The starting design is a 77-residue helical minibinder that lays its third helix against helices of the target, prefoldin from Chytriomycetaceae. Nothing here comes from a binding experiment: every structure and every effect is a prediction.

Target sequence: MSSDLSLKKAFIETQDKHQVTVRQLANVKGQINAKERDRKIGELAAKELSQYPQGTVAYKSVGKMFLQQDLAKMTQALQQRSEDAGKEVKSLARAQEKLERDVKDLERGLTELLQRRMM

Starting design: MTDEERKEVVKETIRQMREVFDAAIEAGLKDVAGAIRKMAEVLMKAFRDNDLTSDNKIELKSAFFSLVRELFIAESQ

Computed backbone of the complex, before any changes:
Amino acid sequence: MSSDLSLKKAFIETQDKHQVTVRQLANVKGQINAKERDRKIGELAAKELSQYPQGTVAYKSVGKMFLQQDLAKMTQALQQRSEDAGKEVKSLARAQEKLERDVKDLERGLTELLQRRMM
Amino acid sequence: MTDEERKEVVKETIRQMREVFDAAIEAGLKDVAGAIRKMAEVLMKAFRDNDLTSDNKIELKSAFFSLVRELFIAESQ
């Protein structure tokens, strides 16, 4: 079996994995960015609503109607969503770190295969 | 290497890629030409950003390995 043909095949297979892994990394980075925005928005909204006395009532527009809402319950819900988003960001950050290591490992393998073919 | 020297190397590299692109088109190697075009686009983006961020480095390496893949496929045909 030709060693050149074997190296080309190994390169193509490894490059396929590299391409998939790079896409996965980009997806995770996008999810982190989106979730961080959600966490910050929720945190700011909860902070703003917490400035009002407990039991204060707000109305939320639903179509052409207004629904009465308890600001304390809204604040608590926003705080919980912000905390949940923060936990999800931490989990995504761990996935990002693993994918970054996988990308580096695949790039090292691709570079080694090229070096062997050029010898 | 200074920022100005780095920019000149990138500009010269892009010019050389255009020459190889034209040769690939003339030879009918459409997929090779496409990979060269993609790598040049990533280099031009890095040049305009005046930096090689971690994202630009990943994009550049990915484009380079895709070019090599297409060259290996073309050599096998």
């Amino acid at each position: 079996m030709s060693s050149d043909l074997s190296l080309k095949k190994a390169f193509i297979e490894t490059q396929d994995k590299h391409q998939v892994t790079v896409r996965q990394l980009a997806n995770v980075k996008g999810q982190i960015n989106a979730k961080e925005r959600d966490r910050k928005i929720g945190e700011l909204a909860a902070k703003e609503l917490s400035q009002y006395p407990q039991g204060t009532v707000a109305y939320k527009s639903v179509g052409k109607m207004f629904l009465q809402q308890d600001l304390a319950k809204m604040t608590q819900a926003l705080q919980q969503r912000s905390e949940d988003a923060g936990k999800e960001v931490k989990s995504l950050a761990r996935a990002q770190e693993k994918l970054e290591r996988d990308v580096k490992d695949l790039e090292r393998g691709l570079t080694e295969l090229l070096q062997r073919r050029m010898m | 290497m200074t920022d100005e020297e780095r920019k000149e190397v990138v500009k010269e590299t892009i010019r050389q890629m255009r020459e190889v692109f034209d040769a690939a088109i003339e030879a009918g190697l459409k997929d090779v030409a496409g990979a060269i075009r993609k790598m040049a686009e990533v280099l031009m983006k890095a040049f305009r950003d005046n930096d090689l961020t971690s994202d630009n480095k990943i994009e550049l390496k990915s484009a380079f390995f895709s070019l090599v893949r297409e060259l290996f496929i073309a050599e096998s045909q």

On binder helix 3, Phe65, Val68 and Phe72 gather around target Phe11, while Ile58 meets target Val22 and Phe64 meets target Leu114. Salt bridges border this hydrophobic strip: binder Asp55 pairs with target Lys29, Lys61 with target Glu107, Arg69 with target Asp16, and Glu75 with target Lys8 and Arg117. Every substitution is made in the binder, on the current lead, which at first is this design.

The first variant is Asp55→Asn/Ser66→Leu/Glu75→Lys, replacing both salt-bridging acids and a serine that hydrogen-bonds to target Gln15. Predicted binding is about the same, and the starting design stays. Asn55 hydrogen-bonds to target Lys29, Leu66 grazes target Gln15 and Gln19, and Lys75 sits near the like charges of target Lys8 and Arg117. These outer salt bridges appear dispensable, at least in this combination.

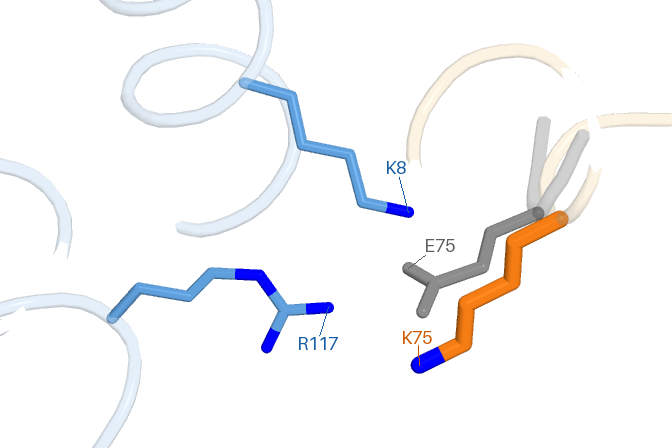
Glu75→Lys beside target Lys8 and Arg117, with the old side chain gray, the new one orange and target residues blue. In every panel, a dashed line is a polar contact in that particular model; the text goes by what most predictions agree on, which may be fewer bonds.

Asp55→Ala/Arg69→Lys/Glu75→Arg changes the same acids along with Arg69, which lies against target Ile12, hydrogen-bonds to Gln15 and pairs with Asp16. This variant is predicted to bind far worse, and it cannot be placed reliably on the target. Since the acids have been replaced before without cost, suspicion falls on position 69, where lysine cannot reproduce arginine's broad hydrogen-bonding group.

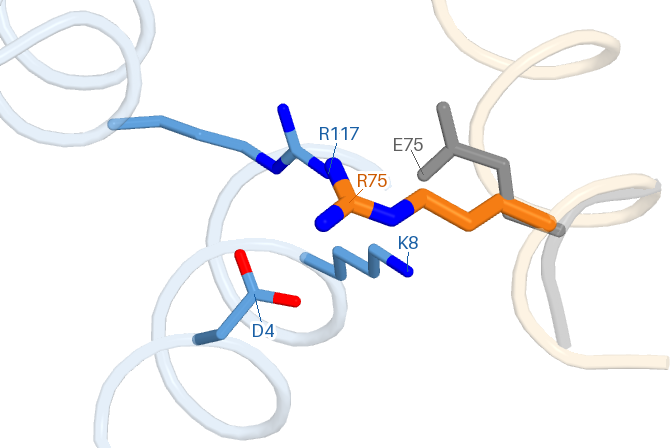
Glu75→Arg, overlaid on the earlier pose, with target Asp4, Lys8 and Arg117.

Lys61→Glu/Val68→His alters the partners of target Glu107 and Phe11. The pair is predicted to weaken binding greatly, and no dependable binding mode emerges. An acid facing another acid and a polar ring in a hydrophobic cluster are both plausible causes.

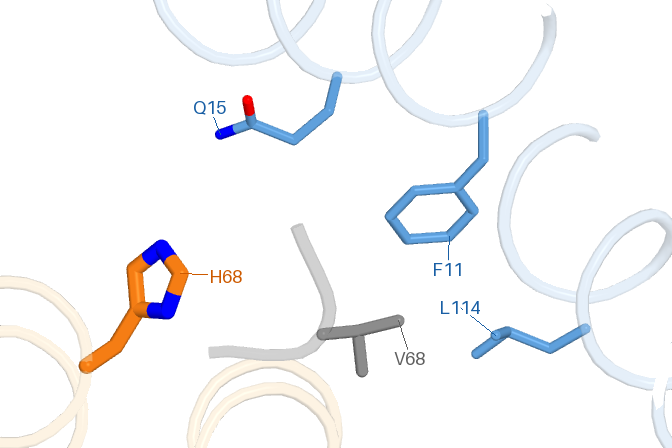
Val68→His, overlaid on the earlier pose, with target Phe11, Gln15 and Leu114.

In Ser62→Gly/Phe72→Gln, the original serine only brushes target His18, whereas the phenylalanine rests against target Lys8, Phe11 and Arg117. The result is a far poorer predicted binder whose placement is uncertain. Glutamine probably covers this surface poorly, and glycine may also loosen the helix.

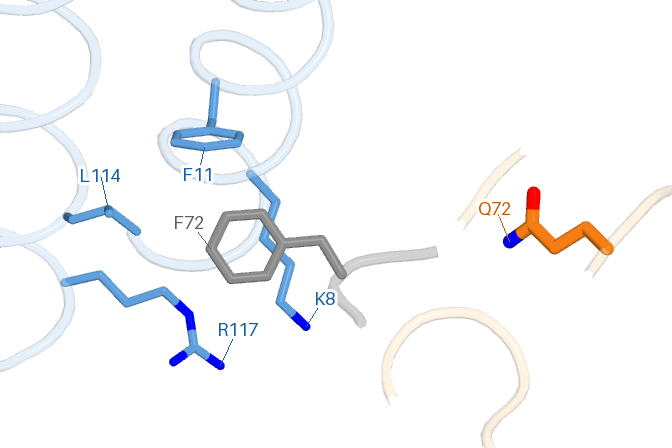
Phe72→Gln, overlaid on the earlier pose, with target Lys8, Phe11, Leu114 and Arg117.

Asp22→Asn/Phe64→Tyr/Phe72→Leu changes that phenylalanine again, together with the ring on target Leu114 and a helix 1 residue with no lasting target contact. It is predicted to bind better and becomes the current lead. Leu72 keeps the same target neighbours, suggesting that an aliphatic side chain can serve here. Tyr64 only skims target Leu114 and Asn22 stays out of contact, so the contacts do not explain the gain.

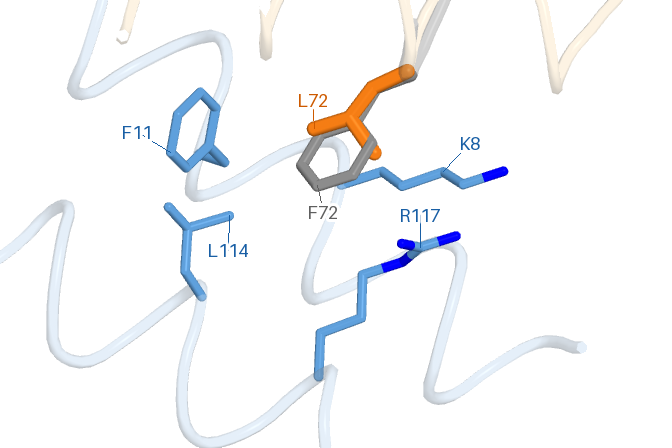
Phe72→Leu among target Lys8, Phe11, Leu114 and Arg117.

Tyr64→Arg/Glu75→Gln replaces the tyrosine near target Leu114 and the acid bridging target Lys8 and Arg117. The variant is far inferior by the score and has no trustworthy pose. Position 75 has already tolerated a charge reversal, so the likelier problem is trading an aromatic ring for a charge beside a leucine, though neither change is isolated.

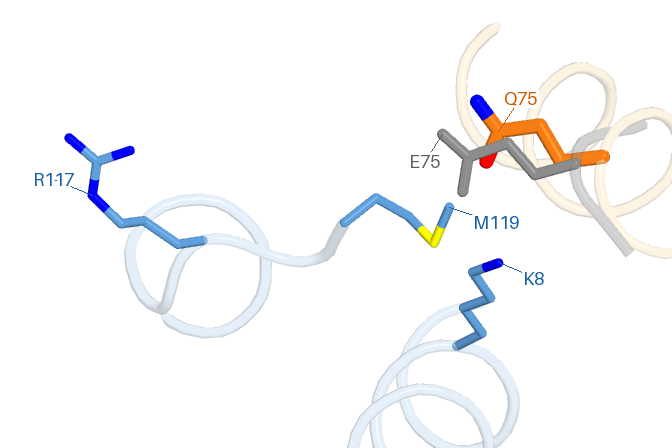
Glu75→Gln with target Lys8, Arg117 and Met119.

Lys61→Arg/Leu72→Phe exchanges the base paired with target Glu107 and returns a ring to the site by target Lys8, Phe11 and Arg117. It is predicted to strengthen binding greatly, and the current lead now carries Asn22, Arg61 and Tyr64, with Phe72 restored. Arg61 lies against target Glu107 while keeping the salt bridge, and Phe72 also reaches target Leu114. Binder helix 2 joins in, with Ala33 on target Met118 and Ile36 on target Leu114 and Met118. The wider hydrophobic footprint may explain the gain, which belongs to the two substitutions together.

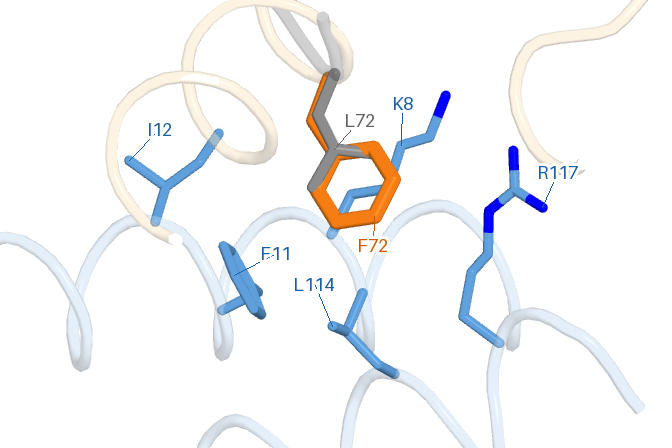
Leu72→Phe among target Lys8, Phe11, Ile12, Leu114 and Arg117.

Ala27→Ser/Arg37→Lys involves a helix 1 alanine without a steady partner and a helix 2 arginine resting on target Met118. It is predicted to impair binding. Lys37 makes no lasting contact, and binder Ala33 and Ile36 lose theirs, although binder Gln16 and Val20 now reach target Leu114 and Phe72 reaches target Ile12. These additions apparently do not make up for helix 2.

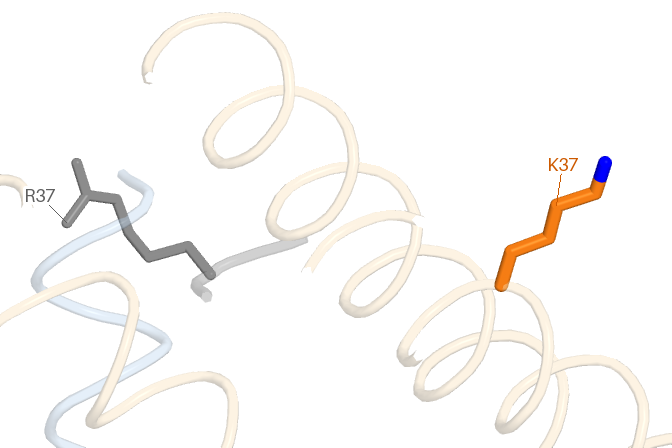
Arg37→Lys, with the old binder overlaid on the new pose and no target residue near enough to draw.

Asp55→Tyr/Ser62→Leu replaces the partner of target Lys29 and a serine lightly touching target Gln15 and His18. This is a poorer predicted binder. Leu62 settles against target His18, Gln19 and Val22, and binder Phe65 gains target His18, but Tyr55 finds no partner and binder Ala33 and Ile36 disengage. Added bulk in one place may cost contact in another.

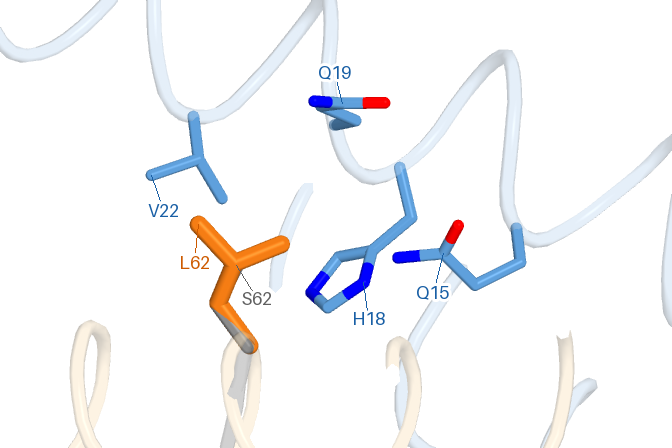
Ser62→Leu with target Gln15, His18, Gln19 and Val22.

In Ser66→Leu/Arg69→Ile, the serine just reaches target Gln15, while the arginine engages target Ile12, Gln15 and Asp16. The variant is predicted to bind far worse. The binder shifts, with Leu66 on target Gln19 and Ile69 on target Phe11, Ile12 and Gln15, and Phe72 leaves target Leu114. Leu66 was tolerated earlier, which points to the lost hydrogen bond and salt bridge of Arg69.

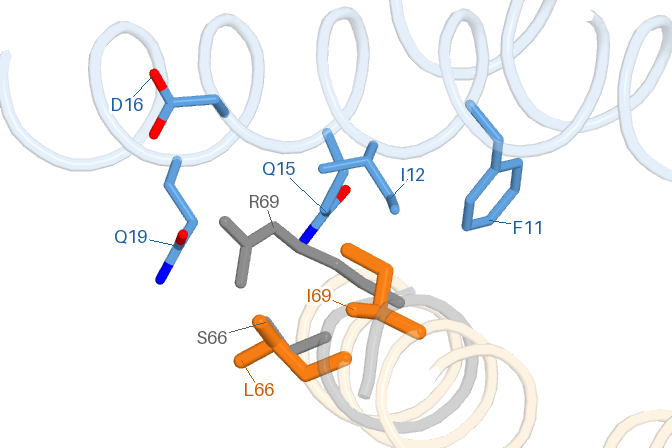
Arg69→Ile/Ser66→Leu with target Phe11, Ile12, Gln15, Asp16 and Gln19.

Arg18→Glu/Ile25→Met/Glu70→Arg changes two residues on helix 1 and one on helix 3, none in regular contact with the target. It is roughly level by the score, so the current lead stands. The new side chains also stay clear of the target, which probably explains why even charge reversals matter little.

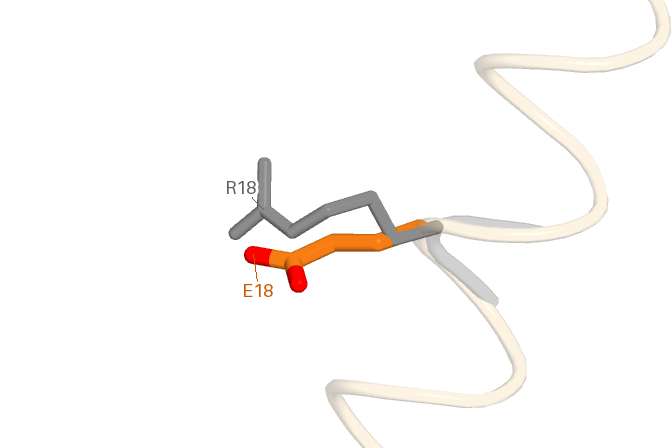
Arg18→Glu, with no target residue near enough to draw.

Phe65→Gly/Glu75→Asp acts on the ring lodged among target Phe11, Glu107 and Leu110 and on the acid between target Lys8 and Arg117. It is predicted to impair binding severely, leaving no reliable arrangement of the complex. Glycine removes a central hydrophobic side chain and favors helices poorly, making it the likelier cause.

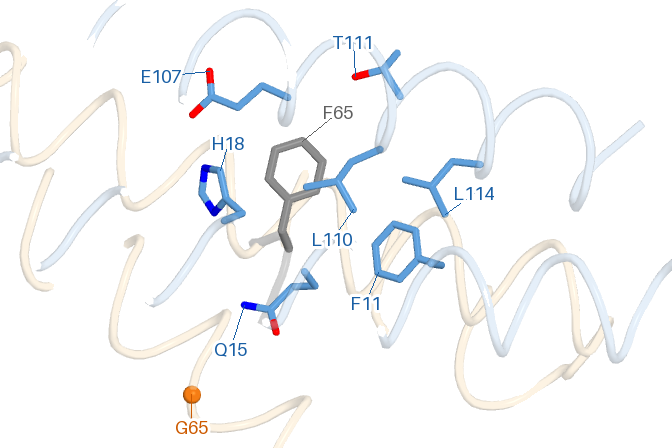
Phe65→Gly, overlaid on the earlier pose, with target residues including Phe11, Glu107 and Leu110.

Val68→Leu/Arg69→Asn changes the valine touching target Phe11 and Leu114 and the arginine spanning target Ile12, Gln15 and Asp16. The variant is far inferior by the score. The binder moves, neither new residue holds a contact, and binder Ala33, Arg37 and Tyr64 lose their partners. Leucine may crowd the valine's site, while asparagine is short and lacks the charge to pair with target Asp16.

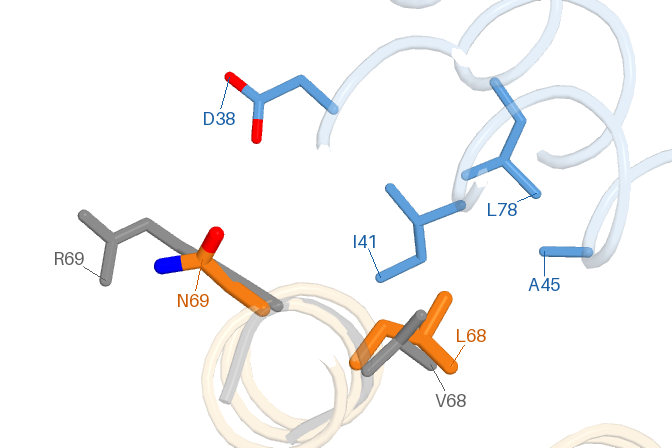
Arg69→Asn/Val68→Leu, with the old binder overlaid on the new pose, near target Asp38, Ile41, Ala45 and Leu78.

Phe72→Trp/Glu75→Leu replaces the ring contacting target Lys8, Phe11, Leu114 and Arg117 and the nearby salt-bridging acid. It is predicted to weaken binding greatly. Trp72 keeps those neighbours and adds target Leu7, and binder Ser76 meets target Lys8, but Leu75 hardly reaches target Arg117 and binder Ala33 and Ile36 let go. The larger ring may displace helix 2, with the lost salt bridges possibly adding to the cost.

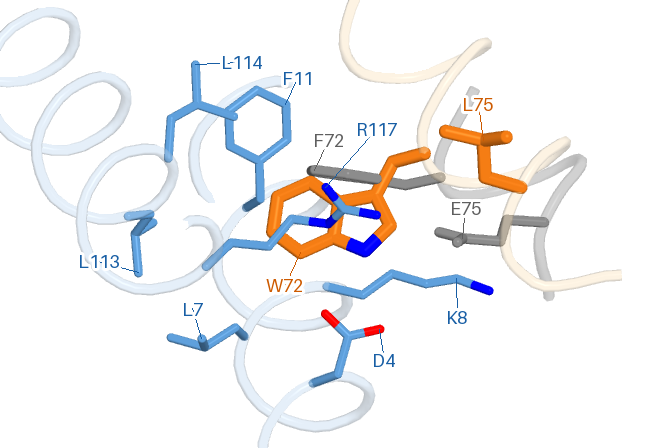
Phe72→Trp/Glu75→Leu with target residues including Leu7, Lys8, Phe11, Leu114 and Arg117.

Ile58→Tyr/Arg61→Gln/Glu75→Asp alters the contacts with target Val22, Glu107, and the Lys8 and Arg117 pair, respectively. The outcome is a far poorer predicted binder with no well-defined position. Glutamine cannot form the salt bridge to target Glu107, and tyrosine may be too large beside target Val22, but the effects cannot be separated.

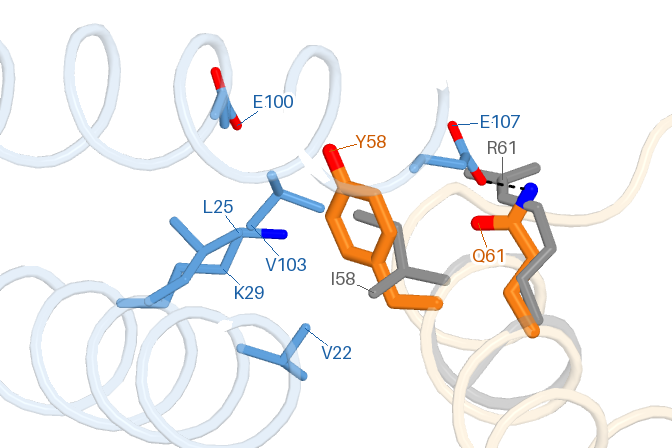
Ile58→Tyr/Arg61→Gln with target Val22, Leu25, Lys29, Glu100, Val103 and Glu107.

In Arg37→Gly/Ser66→Ala/Val68→Thr, the arginine rests on target Met118, the serine grazes target Gln15, and the valine meets target Phe11 and Leu114. This variant is predicted to bind far worse, and its contacts cannot be assigned with confidence. Threonine puts a hydroxyl in a hydrophobic site and glycine may destabilize helix 2; either could contribute.

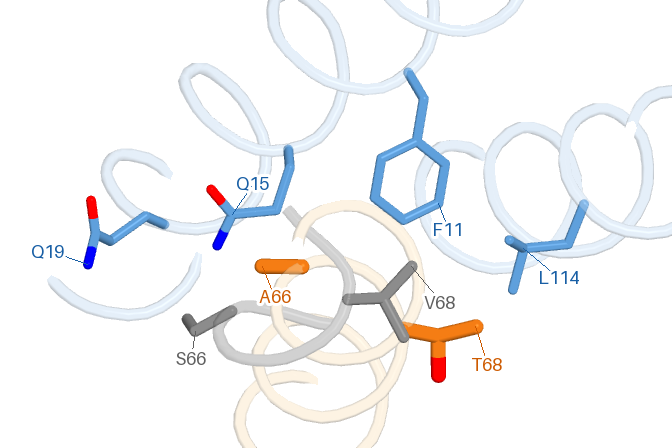
Val68→Thr/Ser66→Ala, overlaid on the earlier pose, with target Phe11, Gln15, Gln19 and Leu114.

Ile58→Glu/Glu75→Lys changes the residue on target Val22 and the acid paired with target Lys8 and Arg117. It is far inferior by the score, with no convincing docked structure. Because Lys75 was tolerated in the first variant, placing a charge against hydrophobic target Val22 is the more probable cause.

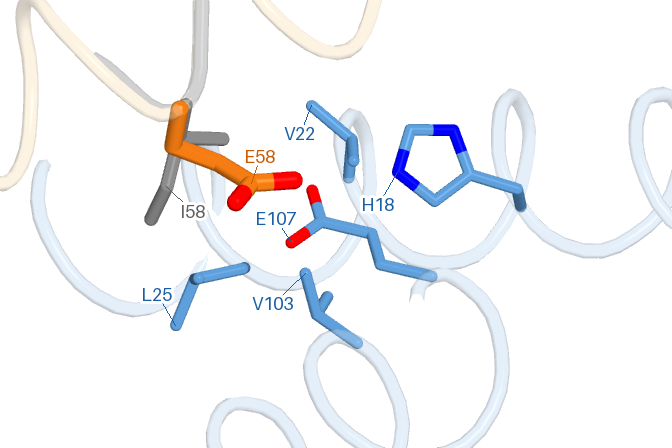
Ile58→Glu, overlaid on the earlier pose, with target His18, Val22, Leu25, Val103 and Glu107.

Glu19→Ala/Arg37→Ala/Val68→Ile replaces a helix 1 acid with no steady partner, the arginine on target Met118 and the valine on target Phe11 and Leu114. It is predicted to impair binding greatly. Neither alanine holds a contact, Ile68 retains only target Phe11, and binder Ala33 and Ile36 come away. Helix 2 also disengaged with Lys37, suggesting that Arg37 helps seat it, although the extra bulk of Ile68 may matter too.

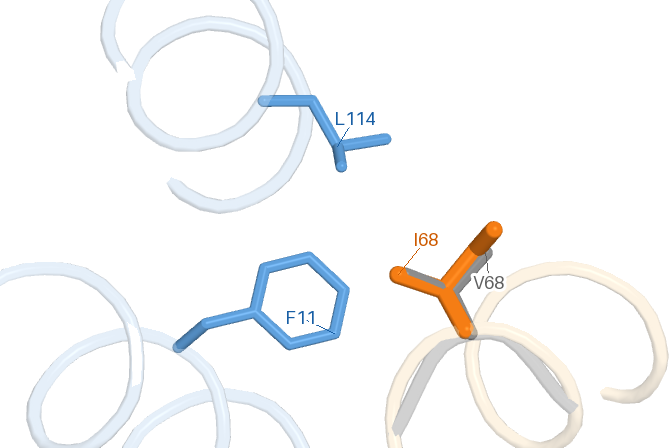
Val68→Ile with target Phe11 and Leu114.

The best design overall comes from the Lys61→Arg/Leu72→Phe variant and differs from the start by Asp22→Asn/Lys61→Arg/Phe64→Tyr. It is predicted to bind far better than the starting design, and its interface is modelled with confidence.

Final design: MTDEERKEVVKETIRQMREVFNAAIEAGLKDVAGAIRKMAEVLMKAFRDNDLTSDNKIELRSAYFSLVRELFIAESQ

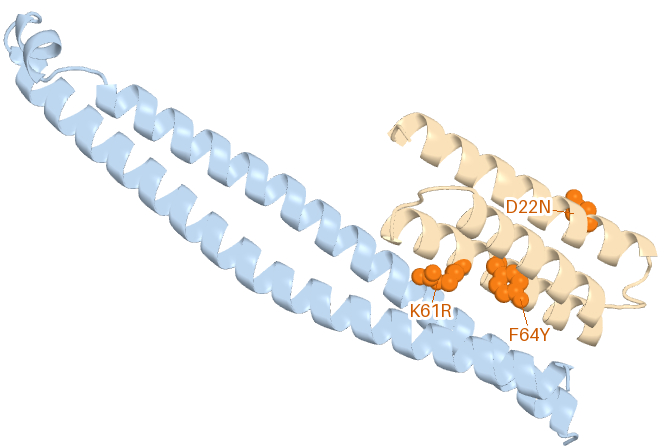
The final complex, with the target pale blue, the binder pale orange and side chains that differ from the start as orange spheres.

For this target, the predictions favor a hydrophobic strip on binder helix 3: Phe65, a compact Val68 and Phe72 around target Phe11, with Ile58 on target Val22, Ile73 on target Ile12 and an aromatic residue at 64 beside target Leu114. Leucine can serve at 72, although the best design has phenylalanine. Along the edges they favor arginine at 61, for target Glu107, and at 69, for target Gln15 and Asp16. They also favor a second patch from binder Ala33, Ile36 and Arg37 over target Leu114 and Met118. Binder Asp55 and Glu75 supply complementary charges, but the evidence that they are required is weaker.

The changes to avoid, all inferred from combined substitutions, are polar or charged residues in the hydrophobic strip, glycine in the contacting helices, loss of the positive charge at 61, and replacement of Arg37 or Arg69. Extra bulk at 58, 62, 68 or 72 also accompanies poorer predicted binding, even where it adds local contacts.